Interviewer: A phenylalanine sits in a loop at this site, between a proline and a valine. The target is an AraC-type helix-turn-helix protein from Gammaproteobacteria, possibly just one domain, and the binder is a 94-residue minibinder.

Target: MIFKHPDHLQFLIDKISDEDVSSINIITSRNVIPLIEKIEALNIKTINIYPFVNQDLIEPSDMFVVFDDIDLLDSDIGIIKNILSQKIILFSNNKDLDESMRKLGFNKEFFDTKRGLKCFSYNLKTYNNKRTWNNAEGWANPENFNKYRW

Starting binder: QSLYARNRNYLFQYFWLQLQKVFGDKETQKKLQEFYKKFNLDRRERNEVLYYIVEALIELYEKYGIEDFDEEELKEIVLEVLEEFERELEERRQ

Modelled complex:
Amino acid sequence: MIFKHPDHLQFLIDKISDEDVSSINIITSRNVIPLIEKIEALNIKTINIYPFVNQDLIEPSDMFVVFDDIDLLDSDIGIIKNILSQKIILFSNNKDLDESMRKLGFNKEFFDTKRGLKCFSYNLKTYNNKRTWNNAEGWANPENFNKYRW
Amino acid sequence: QSLYARNRNYLFQYFWLQLQKVFGDKETQKKLQEFYKKFNLDRRERNEVLYYIVEALIELYEKYGIEDFDEEELKEIVLEVLEEFERELEERRQ
């Protein structure tokens, strides 16, 4: 079971669709086959699933999706950003992560306060073209504040 | 209809999920932790051990067509991979 709430799954599917990528690495120990079956219709050519990040073992991809069951070190995030991908979606239940993610150039997409789940995104093209600004709650897309705060 | 026969991109997760059947086993975890401590493996090195255990399952599938492993087979494969790593790591120390 990849998500406790169906809107998290739908958000991820929508985000992947909007990015129009042809290859994805998914970092998780969870069974994500139900997710893969839904996103195969999006003309994604390559989907690989690993329970960790390692630049010697994992090939680069257009997008990385990291689930909240995987606790990445800052060095792992740096490897993804600088070597393995240009686009990252990261889910976390770590309550102290907001400042470090902001410093690394991530945008906060949503925070499900009831379930403690946060979602951050990084896009090298958008990062280089625009600065990331935190409002008082750190929302990159303010319209998501009410839509995805389950 | 086999999911991995339709799309080989899923083989790593397929066998990773099978391997999880024995990760709750106390003896298997004890052997893994003893190995990590004996060789002072960091987090990255421990992930490499797990990667190559899954790769061993994939190799058995590719060579012999074995699609499913029971818990005893999985435990044996874990131990065999750890023994192989032990020999390799001891050679590097020399």
């Amino acid at each position: 079971m990849i998500f406790k709430h169906p809107d998290h799954l739908q958000f991820l599917i929508d985000k992947i669709s909007d990015e129009d990528v042809s290859s994805i690495n998914i970092i998780t120990s969870r069974n994500v086959i139900p997710l893969i079956e839904k996103i195969e219709a999006l003309n994604i050519k390559t989907i690989n699933i690993y329970p960790f990040v390692n630049q010697d073992l994992i090939e680069p991809s257009d997008m990385f999706v990291v689930f909240d069951d995987i606790d990445l070190l800052d060095s792992d995030i740096g490897i993804i950003k600088n070597i393995l991908s240009q686009k990252i979606i990261l889910f976390s239940n770590n309550k102290d992560l907001d400042e470090s993610m902001r410093k690394l150039g991530f945008n906060k997409e949503f925070f499900d306060t009831k379930r403690g789940l946060k979602c951050f995104s990084y896009n090298l093209k958008t990062y280089n073209n625009k600065r990331t600004w935190n409002n008082a709650e750190g929302w990159a897309n303010p319209e998501n504040f009410n839509k995805y705060r389950w | 209809q086999s999911l991995y026969a339709r799309n080989r991109n899923y083989l790593f997760q397929y066998f990773w999920l099978q391997l999880q059947k024995v990760f709750g086993d106390k003896e298997t975890q004890k052997k893994l932790q003893e190995f990590y401590k004996k060789f002072n493996l960091d987090r990255r090195e421990r992930n490499e051990v797990l990667y190559y255990i899954v790769e061993a399952l994939i190799e058995l599938y590719e060579k012999y067509g074995i699609e499913d492993f029971d818990e005893e087979e999985l435990k044996e494969i874990v131990l065999e991979v750890l023994e192989e790593f032990e020999r390799e790591l001891e050679e590097r120390r020399q």

What kind of evidence do we have?

Designer: Every structure and binding outcome here is computed, with nothing measured in an assay. Each design mutates the template, meaning the best binder so far.

Interviewer: Binder R44, in helix 3, forms a salt bridge with target D56. Does R44I disrupt the predicted association?

Designer: Yes, it suffers, and no reliable pose emerges. Isoleucine cannot pair with aspartate, a likely reason.

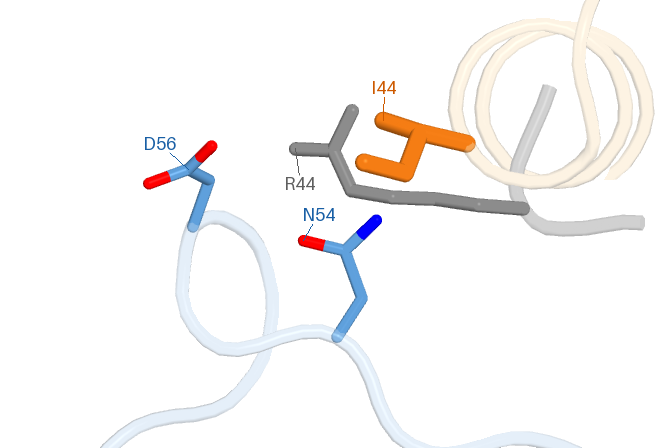
R44I beside target N54 and D56, with the old side chain gray, the new one orange and target residues blue. Throughout, dashed lines are the polar contacts of just the one model drawn; the discussion ignores those that don't recur across predictions.

Interviewer: Binder Q1 has no steady contact, while N47 rests against target F52. Does Q1S/N47Q reduce predicted binding?

Designer: No, it greatly increases it, and this becomes the template. S1 stays free, while Q47 keeps F52 and hydrogen-bonds to target N54. Binder W16 gains a hydrogen bond to target S29, and binder R43 loses one to target D71's backbone. Glutamine's longer reach may help, though neither mutation appears alone.

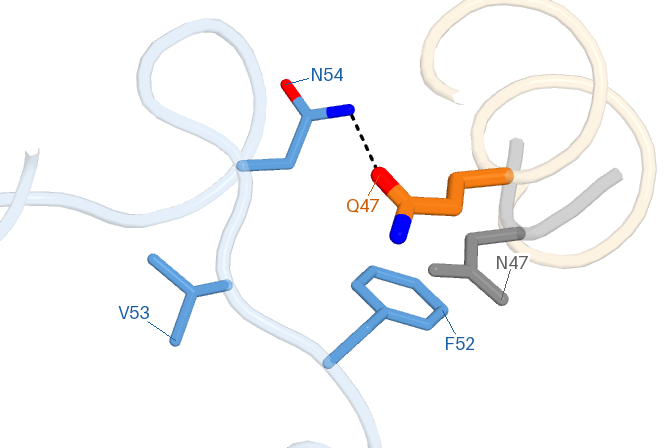
N47Q with target F52, V53 and N54.

Interviewer: Binder L3 lies against target I33, and Q20 grazes target S29. How would you classify L3T/Q20T for predicted affinity?

Designer: Strongly detrimental, with no dependable pose. Threonine may cover I33 poorly, but either mutation could be responsible.

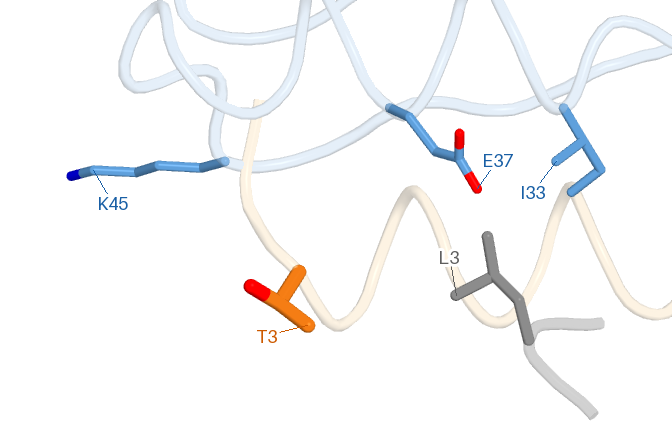
L3T laid onto the template's pose, near target I33 and E37.

Interviewer: Binder R43 touches target L73 and pairs with D76, while R44 now has a backbone hydrogen bond with target N54. Does R43Y/R44H disrupt modelled association?

Designer: Yes, severely, leaving the placement uncertain. Removing two positive charges near target aspartates is a plausible cause.

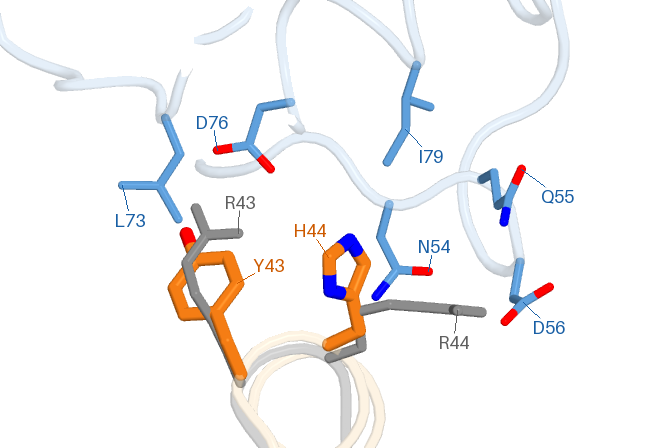
R43Y/R44H laid onto the template's pose, near target N54, D56, L73 and D76.

Interviewer: Binder L17 contacts target N31, and E48 brushes target L57. Does L17F/E48D reduce expected binding?

Designer: Yes, sharply, and the pose is unresolved. The ring might crowd the target loop, or aspartate might weaken helix 3.

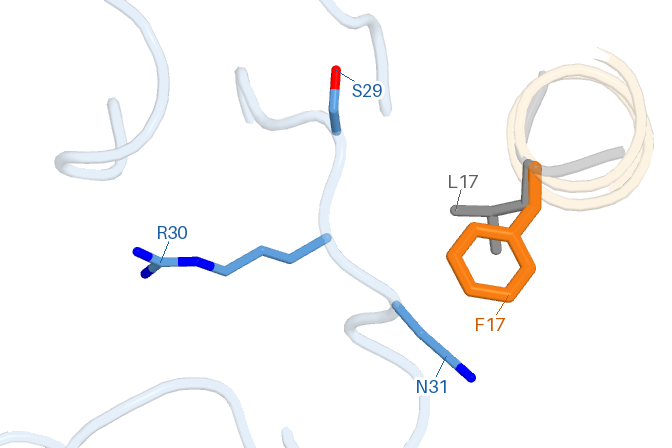
L17F laid onto the template's pose, beside target S29, R30 and N31.

Interviewer: Binder Y4 hydrogen-bonds to target N31 and covers I33. Binder Q13 bonds to target R30's backbone and touches I49. Is Y4S/Q13N predicted to be enhancing, neutral or detrimental?

Designer: Very detrimental, without a credible pose. Both side chains shorten, so both may fall short of their partners.

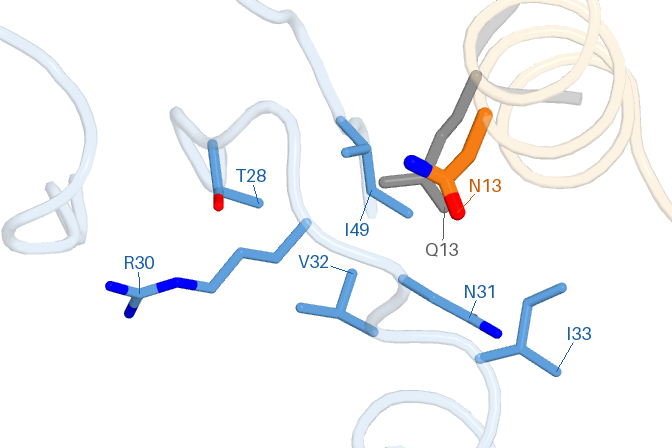
Q13N among target R30, N31, V32 and I49.

Interviewer: Binder R6 has no steady partner. Does R6F disrupt computed association?

Designer: Yes, it weakens. F6 finds no partner either, and binder W16 stops packing against target S29. The contacts leave the cause unclear.

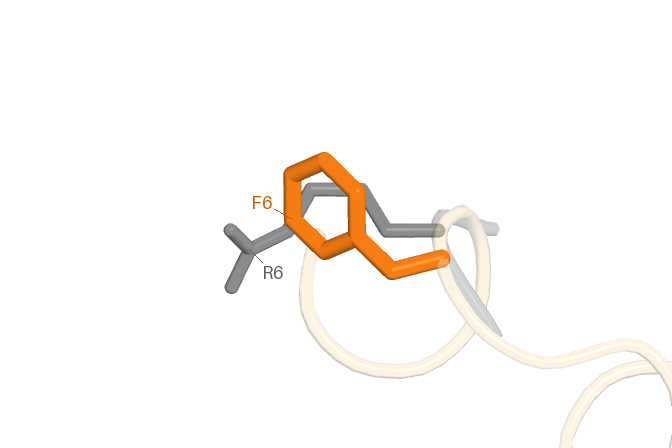
R6F, with no target residue close enough to draw.

Interviewer: Binder W16 touches target S29 and P51, hydrogen-bonding to the serine, which binder Q20 grazes. Does W16Q/Q20F reduce predicted binding?

Designer: Yes, greatly, and no pose is convincing. Tryptophan offers proline a broad flat face that glutamine probably cannot replace, though Q20F may contribute.

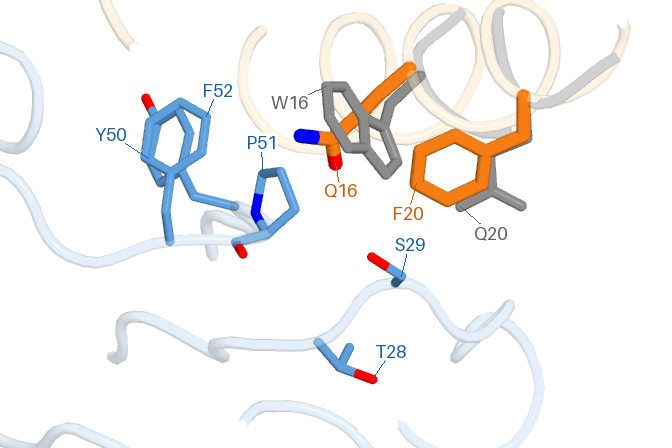
W16Q/Q20F laid onto the template's pose, near target S29 and P51.

Interviewer: Binder Y10 covers target I36, I47 and I49 and hydrogen-bonds to E40. Binder R43 meets target L73 and D76. Where does Y10M/R43Q fall for predicted affinity?

Designer: It is strongly detrimental. M10 retains only I36, Q43 just skims L73, and binder W16 loses its packing against target S29. Losing hydrophobic coverage and a salt bridge together probably explains it.

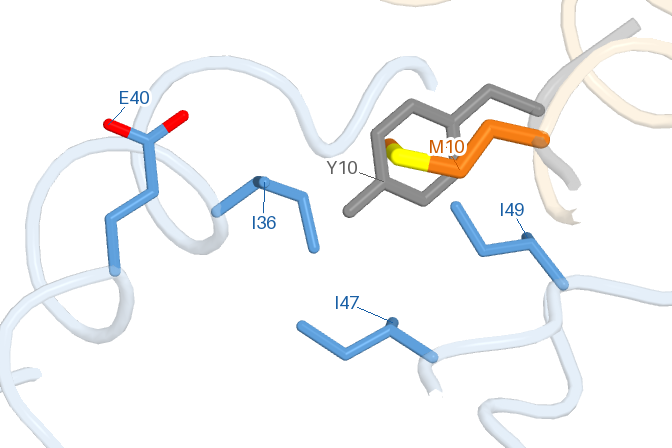
Y10M with target I36, E40, I47 and I49.

Interviewer: Binder Q13 engages target R30's backbone and I49, while Q47 engages target F52 and N54. Does Q13E/Q47G disrupt modelled association?

Designer: Yes, badly, with no trustworthy pose. Glutamate cannot donate a hydrogen bond to a backbone carbonyl, and glycine has no side chain to offer. Either could matter.

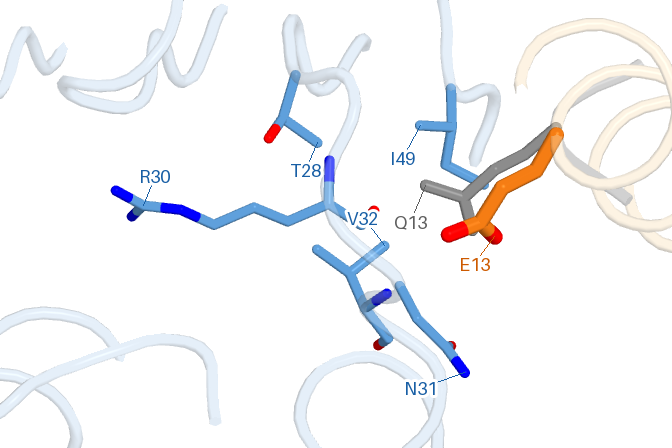
Q13E laid onto the template's pose, near target R30, V32 and I49.

Interviewer: Binder Y10 spans the target's three isoleucines and E40, with Q13 alongside at target R30 and I49. Does Y10R/Q13N reduce expected binding?

Designer: Yes, by a lot, and the pose shifts. R10 holds no steady contact, while N13 touches target N48 and I49 and bonds to I49's backbone. Binder Y4 leaves target I33. Arginine seems ill suited to this greasy patch, despite the nearby glutamate.

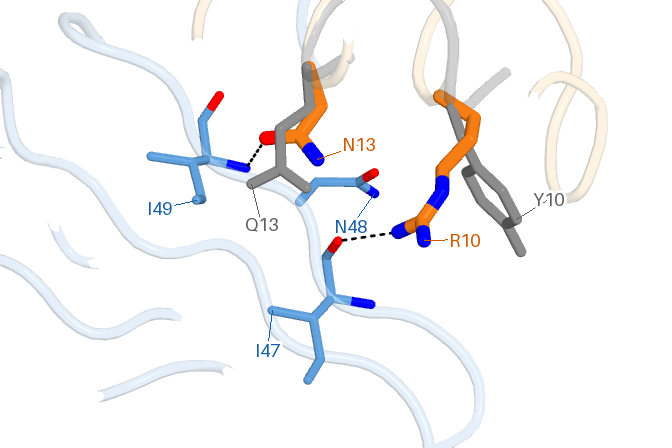
Y10R/Q13N with the old binder laid onto the new pose, near target I47, N48 and I49.

Interviewer: Binder Y4 meets target N31 and I33, and R44 has its backbone bond with target N54. How do you classify the predicted effect of Y4S/R44D?

Designer: Heavily detrimental, with the placement in doubt. Serine gives up the ring, and aspartate may repel target D56, but their effects cannot be separated.

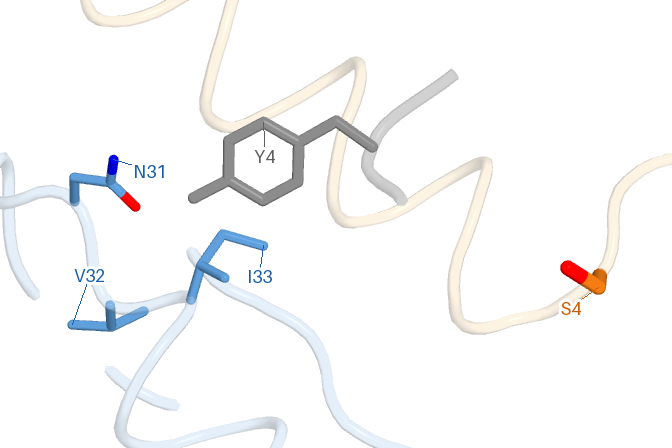
Y4S laid onto the template's pose, beside target N31, V32 and I33.

Interviewer: Binder A5 makes no lasting contact. Does A5S disrupt computed association?

Designer: Yes, it declines. S5 also stays free. Binder Y10 gains packing against target E40 while binder W16 loses it against target S29, which offers no clear explanation.

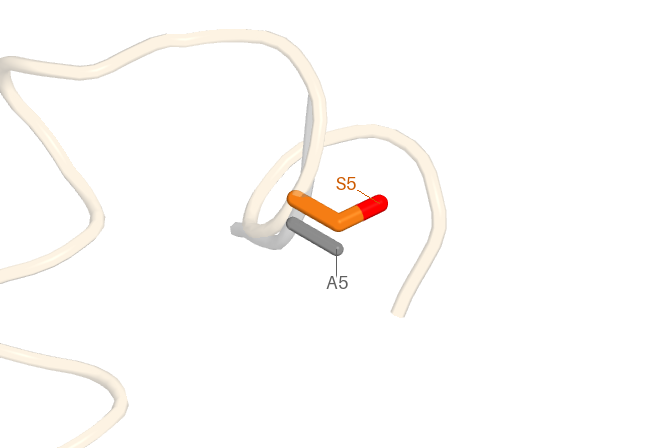
A5S, with no target residue close enough to draw.

Interviewer: Binder G24, in helix 1, also lacks a steady contact. Does G24E reduce predicted binding?

Designer: No, it increases it, and this becomes the template. E24 has no steady partner. Binder Y10 gains packing against target E40, but that also happens with A5S. Replacing a flexible glycine may instead steady the helix.

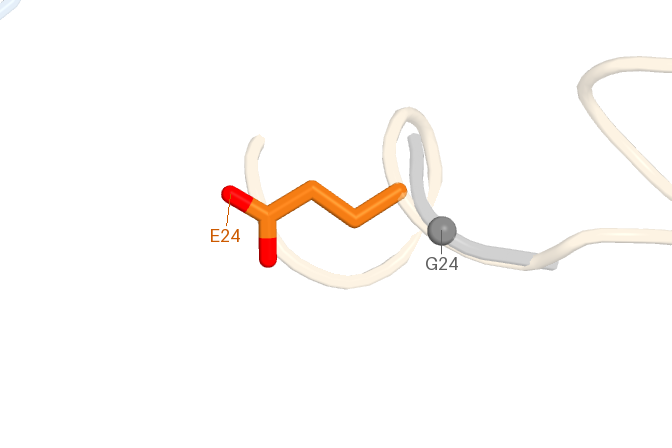
G24E, with no target residue close enough to draw.

Interviewer: Binder Y10 now lies against target E40 as well as the isoleucines. Binder Q13 bonds to the backbones of target R30 and V32 and touches I49. What is the predicted verdict on Y10A/Q13N?

Designer: Strongly detrimental. A10 only grazes I36 and I49, and N13 keeps R30 and I49 but loses V32. Alanine presumably leaves the patch largely uncovered.

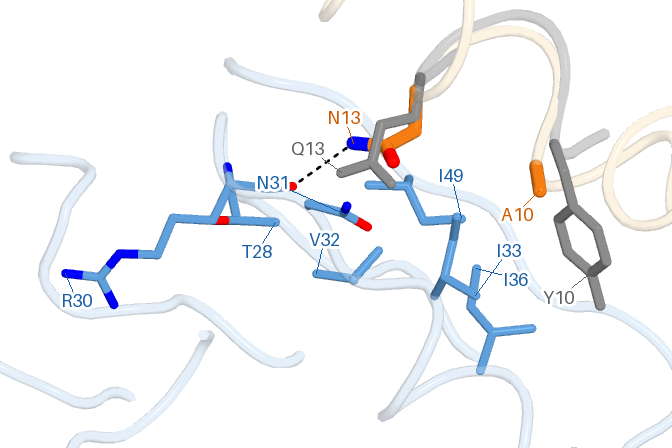
Y10A/Q13N with target R30, V32, I36 and I49.

Interviewer: Does Q13N alone, at those same R30, V32 and I49 contacts, disrupt modelled association?

Designer: Yes, plainly, though less than with Y10A, which suggests the tyrosine matters in its own right. N13 again loses only V32, while binder L17 gains contact with target R30. Asparagine appears too short to bridge both backbone sites.

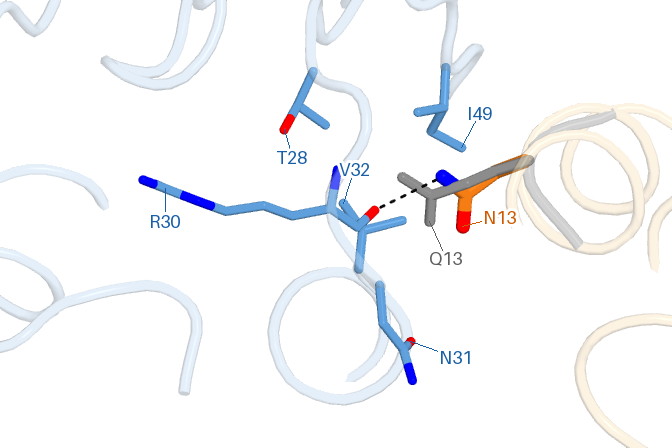
Q13N with the old binder laid onto the new pose, near target R30, V32 and I49.

Interviewer: Which design comes out best?

Designer: The one carrying Q1S/N47Q/G24E. Its predicted binding is far better than the start's, and its modelled interface is confident.

Its sequence: SSLYARNRNYLFQYFWLQLQKVFEDKETQKKLQEFYKKFNLDRRERQEVLYYIVEALIELYEKYGIEDFDEEELKEIVLEVLEEFERELEERRQ

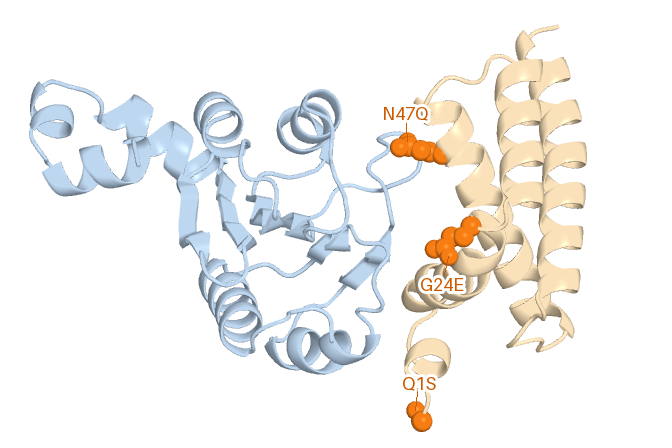
The final complex, with the target pale blue, the binder pale orange and the Q1S/N47Q/G24E side chains as orange spheres.

Interviewer: So what does this target want?

Designer: The predictions favor aromatic cover from helix 1. Binder Y10 lies over target I36, I47 and I49 while bonding to E40, and binder F12 and W16 meet target P51. Binder Q13 supplies an amide long enough to reach the target backbone at R30 and V32, and binder L3 and Y4 cover target I33.

On helix 3, they favor binder Q47 and Y51 against target F52, with Q47 also bonding to N54, and arginines at binder 43 and 44 facing target D76 and D56. Away from the interface, binder 24 does better as glutamate than glycine.

They disfavor shortening Q13, replacing R44 with isoleucine, and making R6F or A5S in the binder's opening loop. Giving up the contacting aromatics or R43 also looks costly, although that evidence comes from paired mutations.